# Fitting a nanobody to an aromatic patch on a DUF1905 protein

The site on this DUF1905 domain-containing protein from Saccharomonospora poses a mixed chemical problem. Tryptophans and phenylalanines offer greasy surfaces to cover, while nearby arginines and backbone groups need polar partners or water.

Target sequence: MITEFDARLWVWDPERRDSWMFATLPEDLAEDIRALAGPRRGFGSSRVRVGIGATRWSTSVFPDRTRGYLLPVKRAVRRAEGLRPGDVATVSLELLEL

Starting nanobody: DVQLVESGGGLVQPGGSLRLSCAASESIDDDDIMAWYRQGPGEQRELVAVIISEPLTFYADSVKGRFTISRDNAKNMVYLLMSNLRPEDTAVYYCNRLDDDPWGQGTQVTVSS

Folding the sequences together gives this model.
């Protein structure tokens, strides 16, 4: 299952220059992930294949009590795609744990 | 290929503490999200703790408040401090980059009275 969505990119601590960047998944996708995860050992993260621009990589999305599901965007992707906090990016996302 | 060697496991009584270590054969860079997994008898390997960077850590609910993941990139080390251990924490513990292959041999933790 592959989905595509627009997301505003944000950083964990905007007062720190080395802070990690994230995209927050839309709530309907977050609900689908929670339903597919079901009662599992661990904490509800899901493995994903991600695309932004020309860059594709694998990571996991992590549940957060206030924000839903978070997609970490590593520095190599930020640099390759010229991503800045506040940018809106089109994200393609494929769940790998089905 | 980065090799990861887990150590520090052992037999411990309920309520006890252990510190697991993970030594990497090559440098762990800032883009590596590091994790500890565990696999109990007859079970699938499950994610226990993740460190993106200090203080960005995530834990399974079953260990939150008892386990602490940390990393020392200068020494190419990842750690898992386990406290207030319970019999259900018994498992082989593995360190890896998030969602990566291959796996090391792991280190056995046994919590038994």
């Amino acid at each position: 299952m592959i989905t595509e969505f627009d997301a505003r990119l944000w950083v964990w601590d905007p007062e720190r220059r080395d802070s990690w960047m994230f995209a927050t998944l839309p709530e309907d996708l977050a609900e689908d992930i929670r339903a597919l995860a079901g009662p599992r050992r661990g904490f509800g993260s899901s493995r994903v294949r991600v695309g932004i621009g020309a860059t594709r990589w694998s990571t996991s999305v992590f549940p957060d009590r206030t924000r839903g599901y978070l997609l970490p965007v590593k520095r190599a992707v930020r640099r390759a795609e010229g991503l800045r906090p506040g940018d809106v990016a089109t994200v393609s996302l494929e769940l790998l744990e089905l | 290929d980065v090799q990861l060697v887990e150590s520090g496991g052992g037999l411990v009584q309920p309520g006890g503490s252990l510190r697991l270590s993970c030594a990497a054969s090559e440098s762990i860079d800032d883009d590596d999200i590091m994790a500890w997994y565990r696999q109990g008898p007859g079970e699938q390997r499950e994610l226990v703790a993740v460190i993106i960077s200090e203080p960005l850590t995530f834990y399974a609910d079953s260990v939150k408040g008892r386990f602490t993941i940390s990393r020392d990139n200068a020494k190419n080390m990842v750690y898992l401090l386990m406290s207030n251990l319970r019999p259900e924490d018994t498992a082989v513990y593995y360190c890896n980059r998030l969602d990566d292959d291959p796996w090391g041999q792991g280190t056995q933790v046994t919590v038994s009275s």

All structures and effects here come from a predictive model's assessment of the interface, not from measurement. Each mutant is compared with the template, the best design so far, beginning with the starting nanobody. Residues belong to the nanobody unless labelled as the target's, and CDR1 to CDR3 are its binding loops.

## Mutant 1

Swapping Phe58 to Met (CDR2) and Asp99 to Asn (CDR3) is expected to leave affinity about unchanged, so the template stays. Methionine covers target Phe43 and Phe62 as the ring did. Asn99 trades a salt bridge with target Arg47 for hydrogen bonds to that residue and the target's Thr59 backbone, which may compensate.

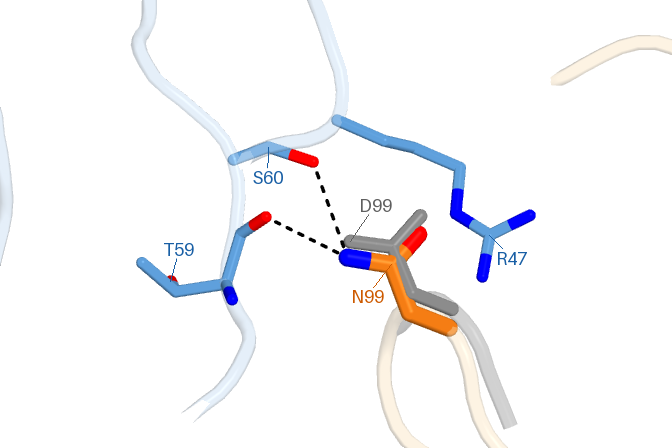
Asp99 to Asn, with the old side chain gray, the new one orange, and target Arg47, Thr59 and Ser60 blue. Each close-up shows one of several predicted models, with close polar atoms joined by dashes; the text counts only contacts that most of the models share.

## Mutant 2

Together, Leu56 to Phe (CDR2), Leu98 to Ala and Asp99 to Glu (both CDR3) are expected to reduce affinity. The nanobody shifts, position 56 loses target Trp20, and alanine offers target Phe62 less surface. Glu99 keeps its charge yet only grazes target Arg47, whose salt bridge passes to Asp100.

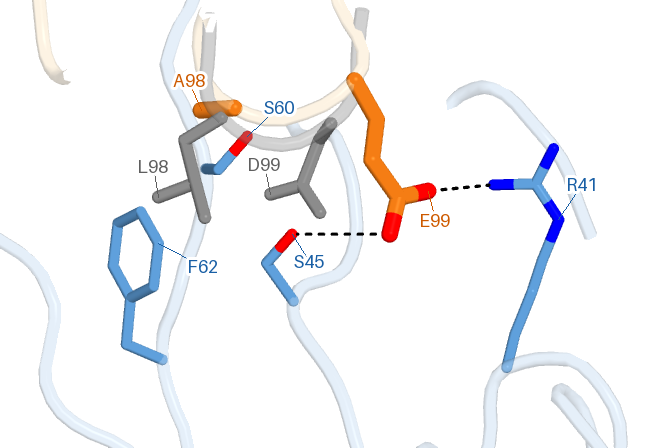
Asp99 to Glu and Leu98 to Ala near target Ser60 and Phe62, with the old binder overlaid on the new pose.

## Mutant 3

The CDR2 swaps Ile52 to Phe, Glu54 to Gly and Phe58 to Met are expected to enhance affinity, and all enter the template. Phe52 keeps isoleucine's contacts with target Trp20 and Phe22 and also reaches target Phe62 and Pro72, plausibly filling the aromatic patch better. Met58 preserves the old packing, and position 54 has no steady partner before or after. Ser53 gains a hydrogen bond to the target's Asp18 backbone.

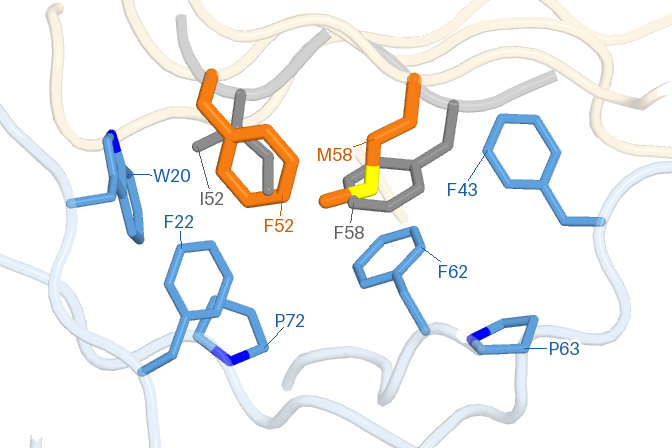
Ile52 to Phe and Phe58 to Met among target Trp20, Phe22, Phe43, Phe62 and Pro72.

## Mutant 4

With Asp31 to Gln (CDR1) and Met58 to Tyr (CDR2), expected affinity is sharply reduced. Gln31 loses the hydrogen bond to the backbone of target Ala76, in a helix. Tyr58 leaves target Phe43 and Phe62, both of which phenylalanine reached, so its hydroxyl may fit poorly. Asp99 also disengages from target Arg47 and Ser60.

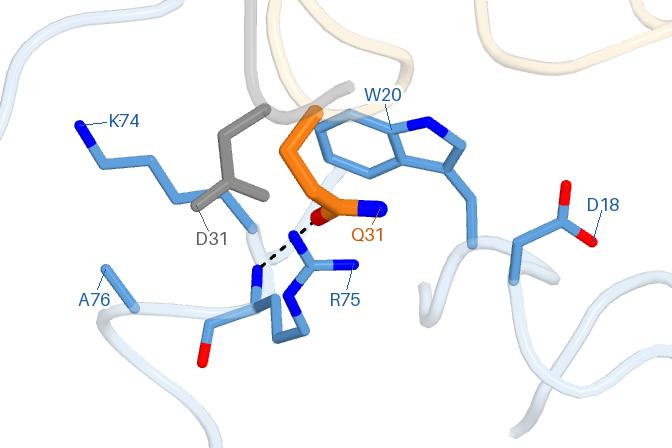
Asp31 to Gln beside target Trp20, Lys74, Arg75 and Ala76.

## Mutant 5

Combining Phe52 to Ile, Ser53 to Thr (both CDR2) and Asp99 to Asn is expected to reduce affinity greatly. Ile52 falls short of target Pro72, and Thr53 leans on target Trp20 instead of bonding to the target's Asp18 backbone. Asn99 gives up the salt bridge, although mutant 1 tolerates that loss.

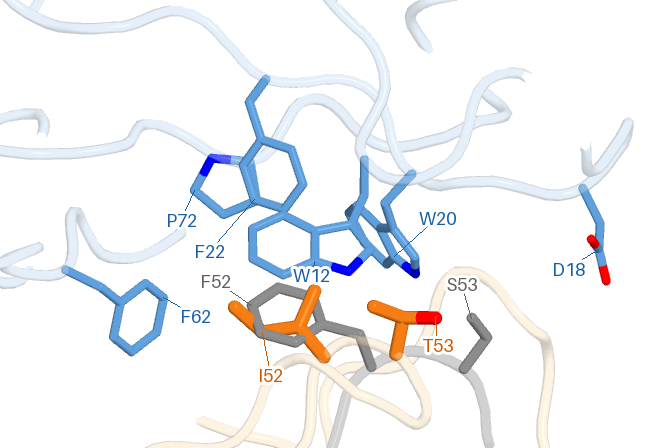
Phe52 to Ile and Ser53 to Thr near target Asp18, Trp20 and Pro72.

## Mutant 6

Phe52 to Ile, Met58 to Phe and Asp99 to Asn are jointly expected to reduce affinity. Asn99 hydrogen-bonds to target Arg47, Thr59 and Ser60, and Phe58 keeps methionine's partners. This apparently cannot offset Ile52 losing target Phe62 and Pro72, or Ser53 losing target Asp18.

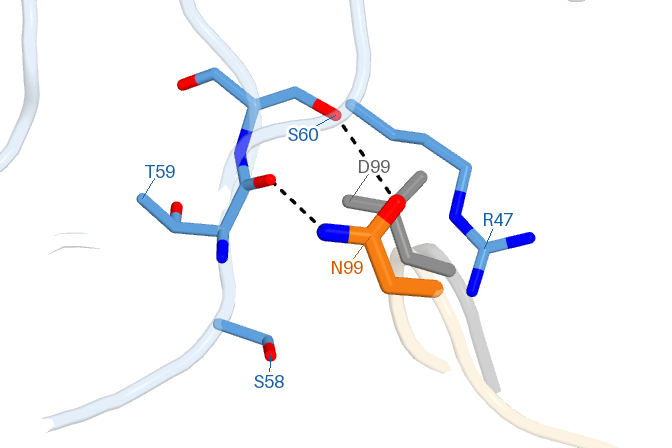
Asp99 to Asn beside target Arg47, Ser58, Thr59 and Ser60.

## Mutant 7

On their own, Phe52 to Ile and Met58 to Phe are also expected to reduce affinity, so the decline does not require Asn99. Positions 52 and 53 lose the same contacts as in mutant 6. Since position 58 keeps its partners, the missing ring at 52 is the likelier cause.

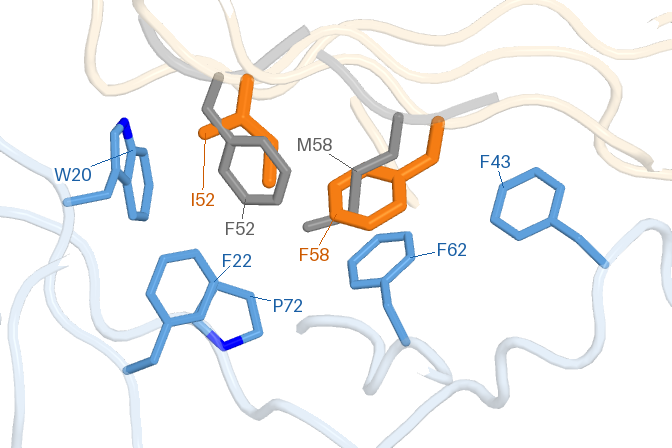
Phe52 to Ile and Met58 to Phe among target Trp20, Phe43, Phe62 and Pro72.

## Mutant 8

This mutant joins Ile33 to Leu (CDR1) with Phe52 to Val and Pro55 to Gln (CDR2), and is expected to reduce affinity severely. In the template, Ile33 and Phe52 both meet target Trp20 and Pro72, while Pro55 touches target Arg16. The mutant cannot be placed reliably, so its contacts offer no explanation.

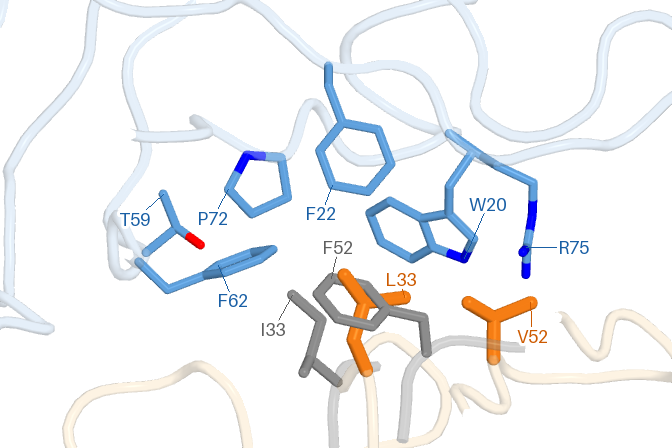
Phe52 to Val and Ile33 to Leu with target Trp20, Phe22, Phe62 and Pro72.

## Mutant 9

Expected affinity is reduced by Val50 to Leu and Phe52 to Trp (CDR2) with Leu98 to Asn (CDR3). Though larger, Trp52 loses target Phe22 and Pro72, and Leu50 loses target Phe62, as does the polar Asn98. Shape seems to matter more than bulk here.

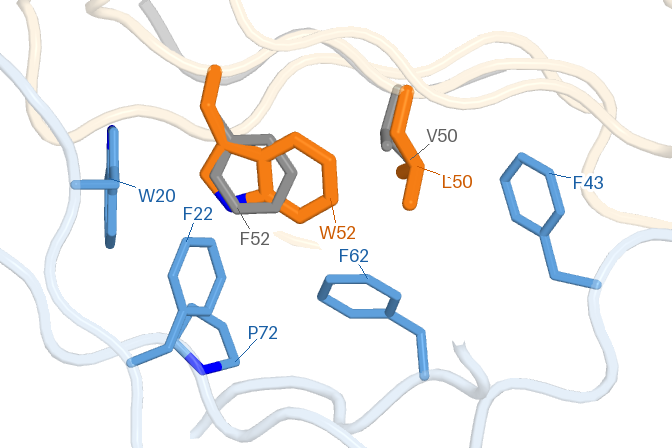
Phe52 to Trp and Val50 to Leu among target Trp20, Phe22, Phe43 and Phe62.

## Mutant 10

Asp31 to Trp (CDR1), with Leu56 to Ala and Tyr59 to Ile (CDR2), is expected to reduce affinity sharply. No dependable binding arrangement emerges. Possible causes include removing Asp31's hydrogen bonds to the target helix and Leu56's cover over target Trp12 and Phe22.

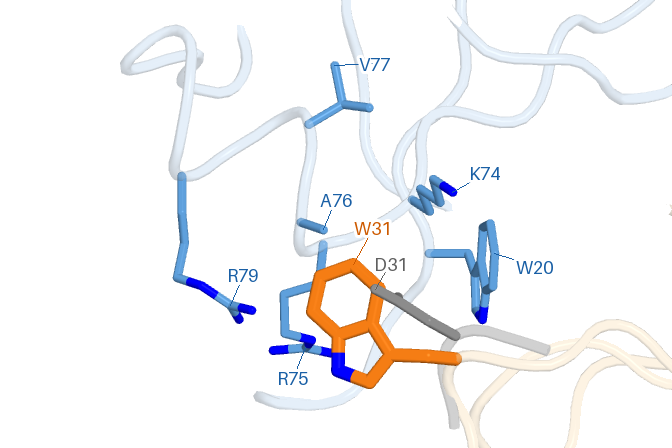
Asp31 to Trp near target Lys74, Arg75 and Ala76, with the mutant overlaid on the template's pose.

## Mutant 11

A large reduction in affinity is expected from Asp31 to Ile, Tyr59 to Met and Leu98 to Thr, one in each loop. Isoleucine's side chain cannot hydrogen-bond, and it leaves the target helix. Thr98 only skims target Phe62, where leucine packed, and position 59 stays marginal to target Phe43.

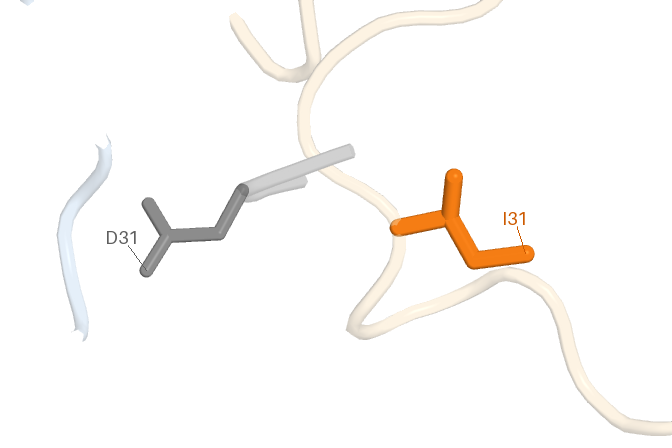
Asp31 to Ile, with the old binder overlaid on the new pose and no target residue near enough to draw.

## Mutant 12

Swapping Ser53 to Gly, Leu56 to Ile and Leu98 to Trp is expected to reduce affinity. Ile56 adds contact with target Trp20 and Trp98 with target Ser60, but Gly53 loses the bond to target Asp18. Val50 parts from target Phe62 and Asp99 from target Arg47, perhaps crowded by the tryptophan.

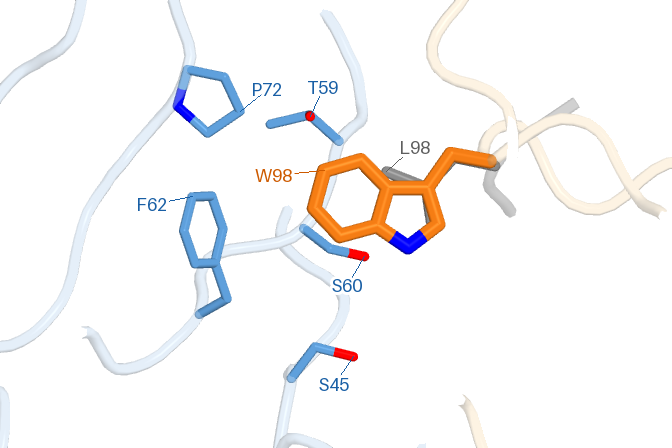
Leu98 to Trp beside target Ser45, Ser60 and Phe62.

## Mutant 13

Pro55 to Gly (CDR2) and Asp99 to Asn (CDR3) are expected to enhance affinity, and both carry forward. The contacts do not explain why: Gly55 loses target Arg16, and Asn99 keeps target Arg47 and Ser60 but no salt bridge. Glycine's flexibility may let CDR2 settle better, though that swap is not isolated.

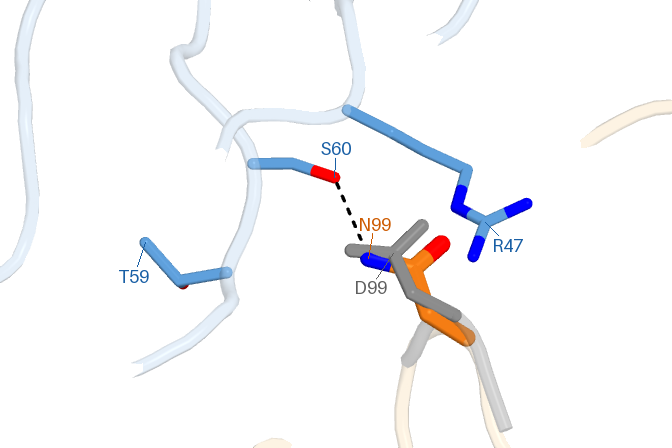
Asp99 to Asn with target Arg47, Thr59 and Ser60.

## Mutant 14

On the new template, Ile33 to Leu, Ser53 to Ala and Gly54 to Pro are expected to reduce affinity. Leu33 loses target Pro72, and Ala53 lacks the hydroxyl that bonded to target Trp20. Position 54 loses its backbone hydrogen bond to target Arg16, possibly because proline constrains the loop.

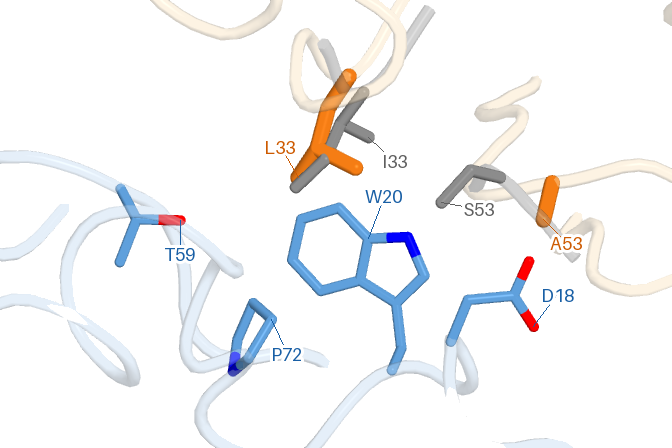
Ile33 to Leu and Ser53 to Ala near target Asp18, Trp20 and Pro72.

## Mutant 15

Thr57 to Ser (CDR2), Asp100 to Glu and Asp101 to Thr (both CDR3) are expected to enhance affinity, making this mutant the template. None of these positions steadily touches the target before or after, so any benefit is presumably indirect, perhaps through loop shape or reduced negative charge.

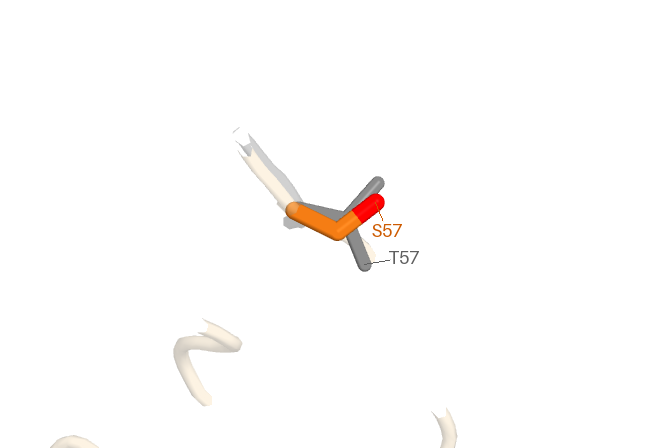
Thr57 to Ser, with no target residue near enough to draw.

## Mutant 16

The aromatic swaps Asp31 to Tyr, Phe52 to Trp and Gly55 to Trp are expected to reduce affinity greatly. Trp55 gains broad contact, including target Trp12 and Arg16. However, Tyr31 loses the bonds to the target's helix backbone, Trp52 again misses target Pro72, and Asp30 loses its salt bridge to target Arg75. Added surface apparently cannot replace these interactions.

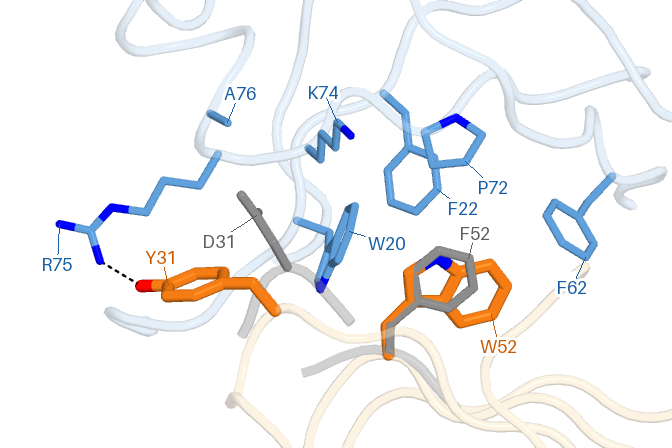
Phe52 to Trp and Asp31 to Tyr near target Trp20, Pro72, Arg75 and Ala76.

## Mutant 17

After Ile33 to Lys, Phe52 to Val and Met58 to Trp, expected affinity is steeply reduced. The mutant's placement is too uncertain to read contacts. Putting a charge where Ile33 met target Trp20 could be costly, as could resizing two side chains that covered target Phe62.

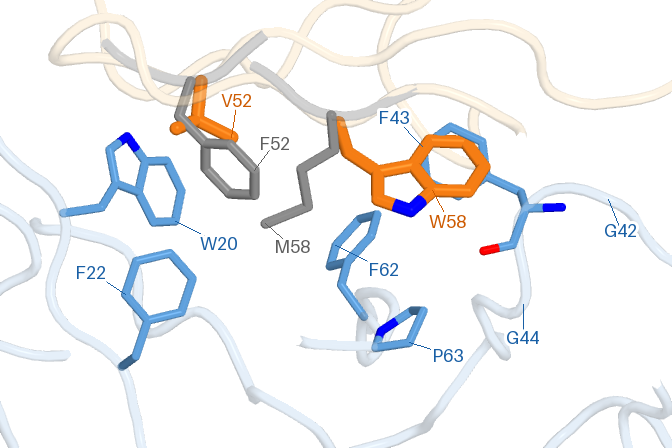
Phe52 to Val and Met58 to Trp near target Trp20, Phe43 and Phe62, with the mutant overlaid on the template's pose.

## Mutant 18

Within CDR2, Val50 to Met, Ser53 to Ala and Tyr59 to Gln are expected to reduce affinity sharply. Met50 still meets target Phe43 and Phe62, and position 59 stays peripheral. Ala53 forfeits hydrogen bonds to target Asp18 and Trp20, making it the clearest suspect.

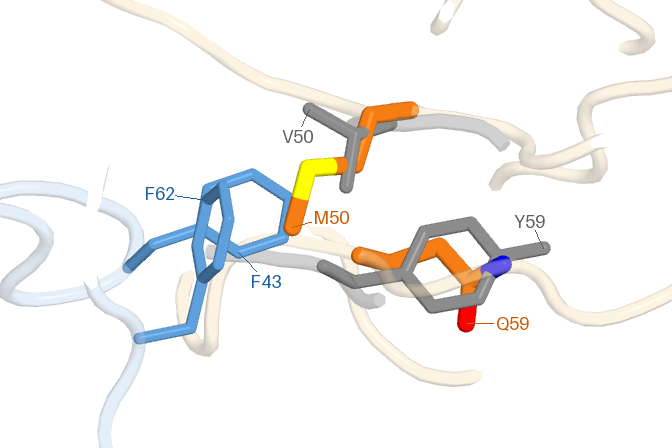
Val50 to Met and Tyr59 to Gln beside target Phe43 and Phe62.

## What this target wants

The best design is mutant 15, with a confidently modelled interface and expected affinity far above the start's. It carries Ile52 to Phe, Glu54 to Gly, Pro55 to Gly, Thr57 to Ser, Phe58 to Met, Asp99 to Asn, Asp100 to Glu and Asp101 to Thr.

Final nanobody: DVQLVESGGGLVQPGGSLRLSCAASESIDDDDIMAWYRQGPGEQRELVAVIFSGGLSMYADSVKGRFTISRDNAKNMVYLLMSNLRPEDTAVYYCNRLNETPWGQGTQVTVSS

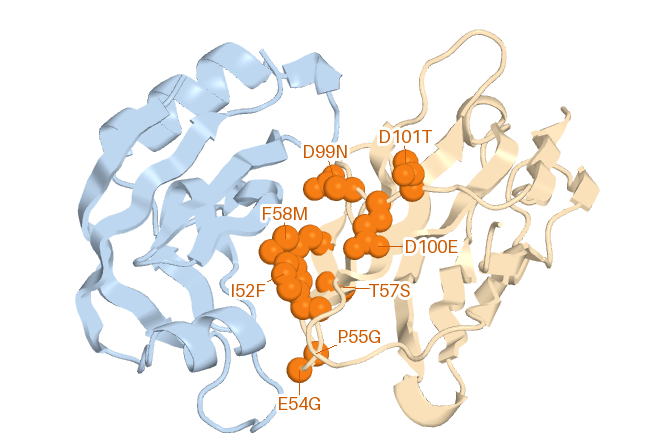
The final complex, with the target pale blue, the nanobody pale orange and side chains that differ from the start as orange spheres.

Because the swaps come in groups, preferences at single positions are inferences. The predictions favor Phe52 at the center, spanning target Trp20, Phe22, Phe62 and Pro72. Moderately sized hydrophobic side chains surround it: Ile33, Val50, Leu56, Met58, Leu98 and framework Leu47.

At the rim, they favor short polar side chains: Asp31 against the target's helix backbone, Ser53 by target Asp18 and Trp20, and Asn or Asp at 99 by target Arg47 and Ser60, where a salt bridge appears optional. Glycine seems to suit positions 54 and 55.

They disfavor designs that shrink or enlarge Phe52, replace Asp31 or Ser53, or put polar groups or tryptophan into the hydrophobic center of the interface.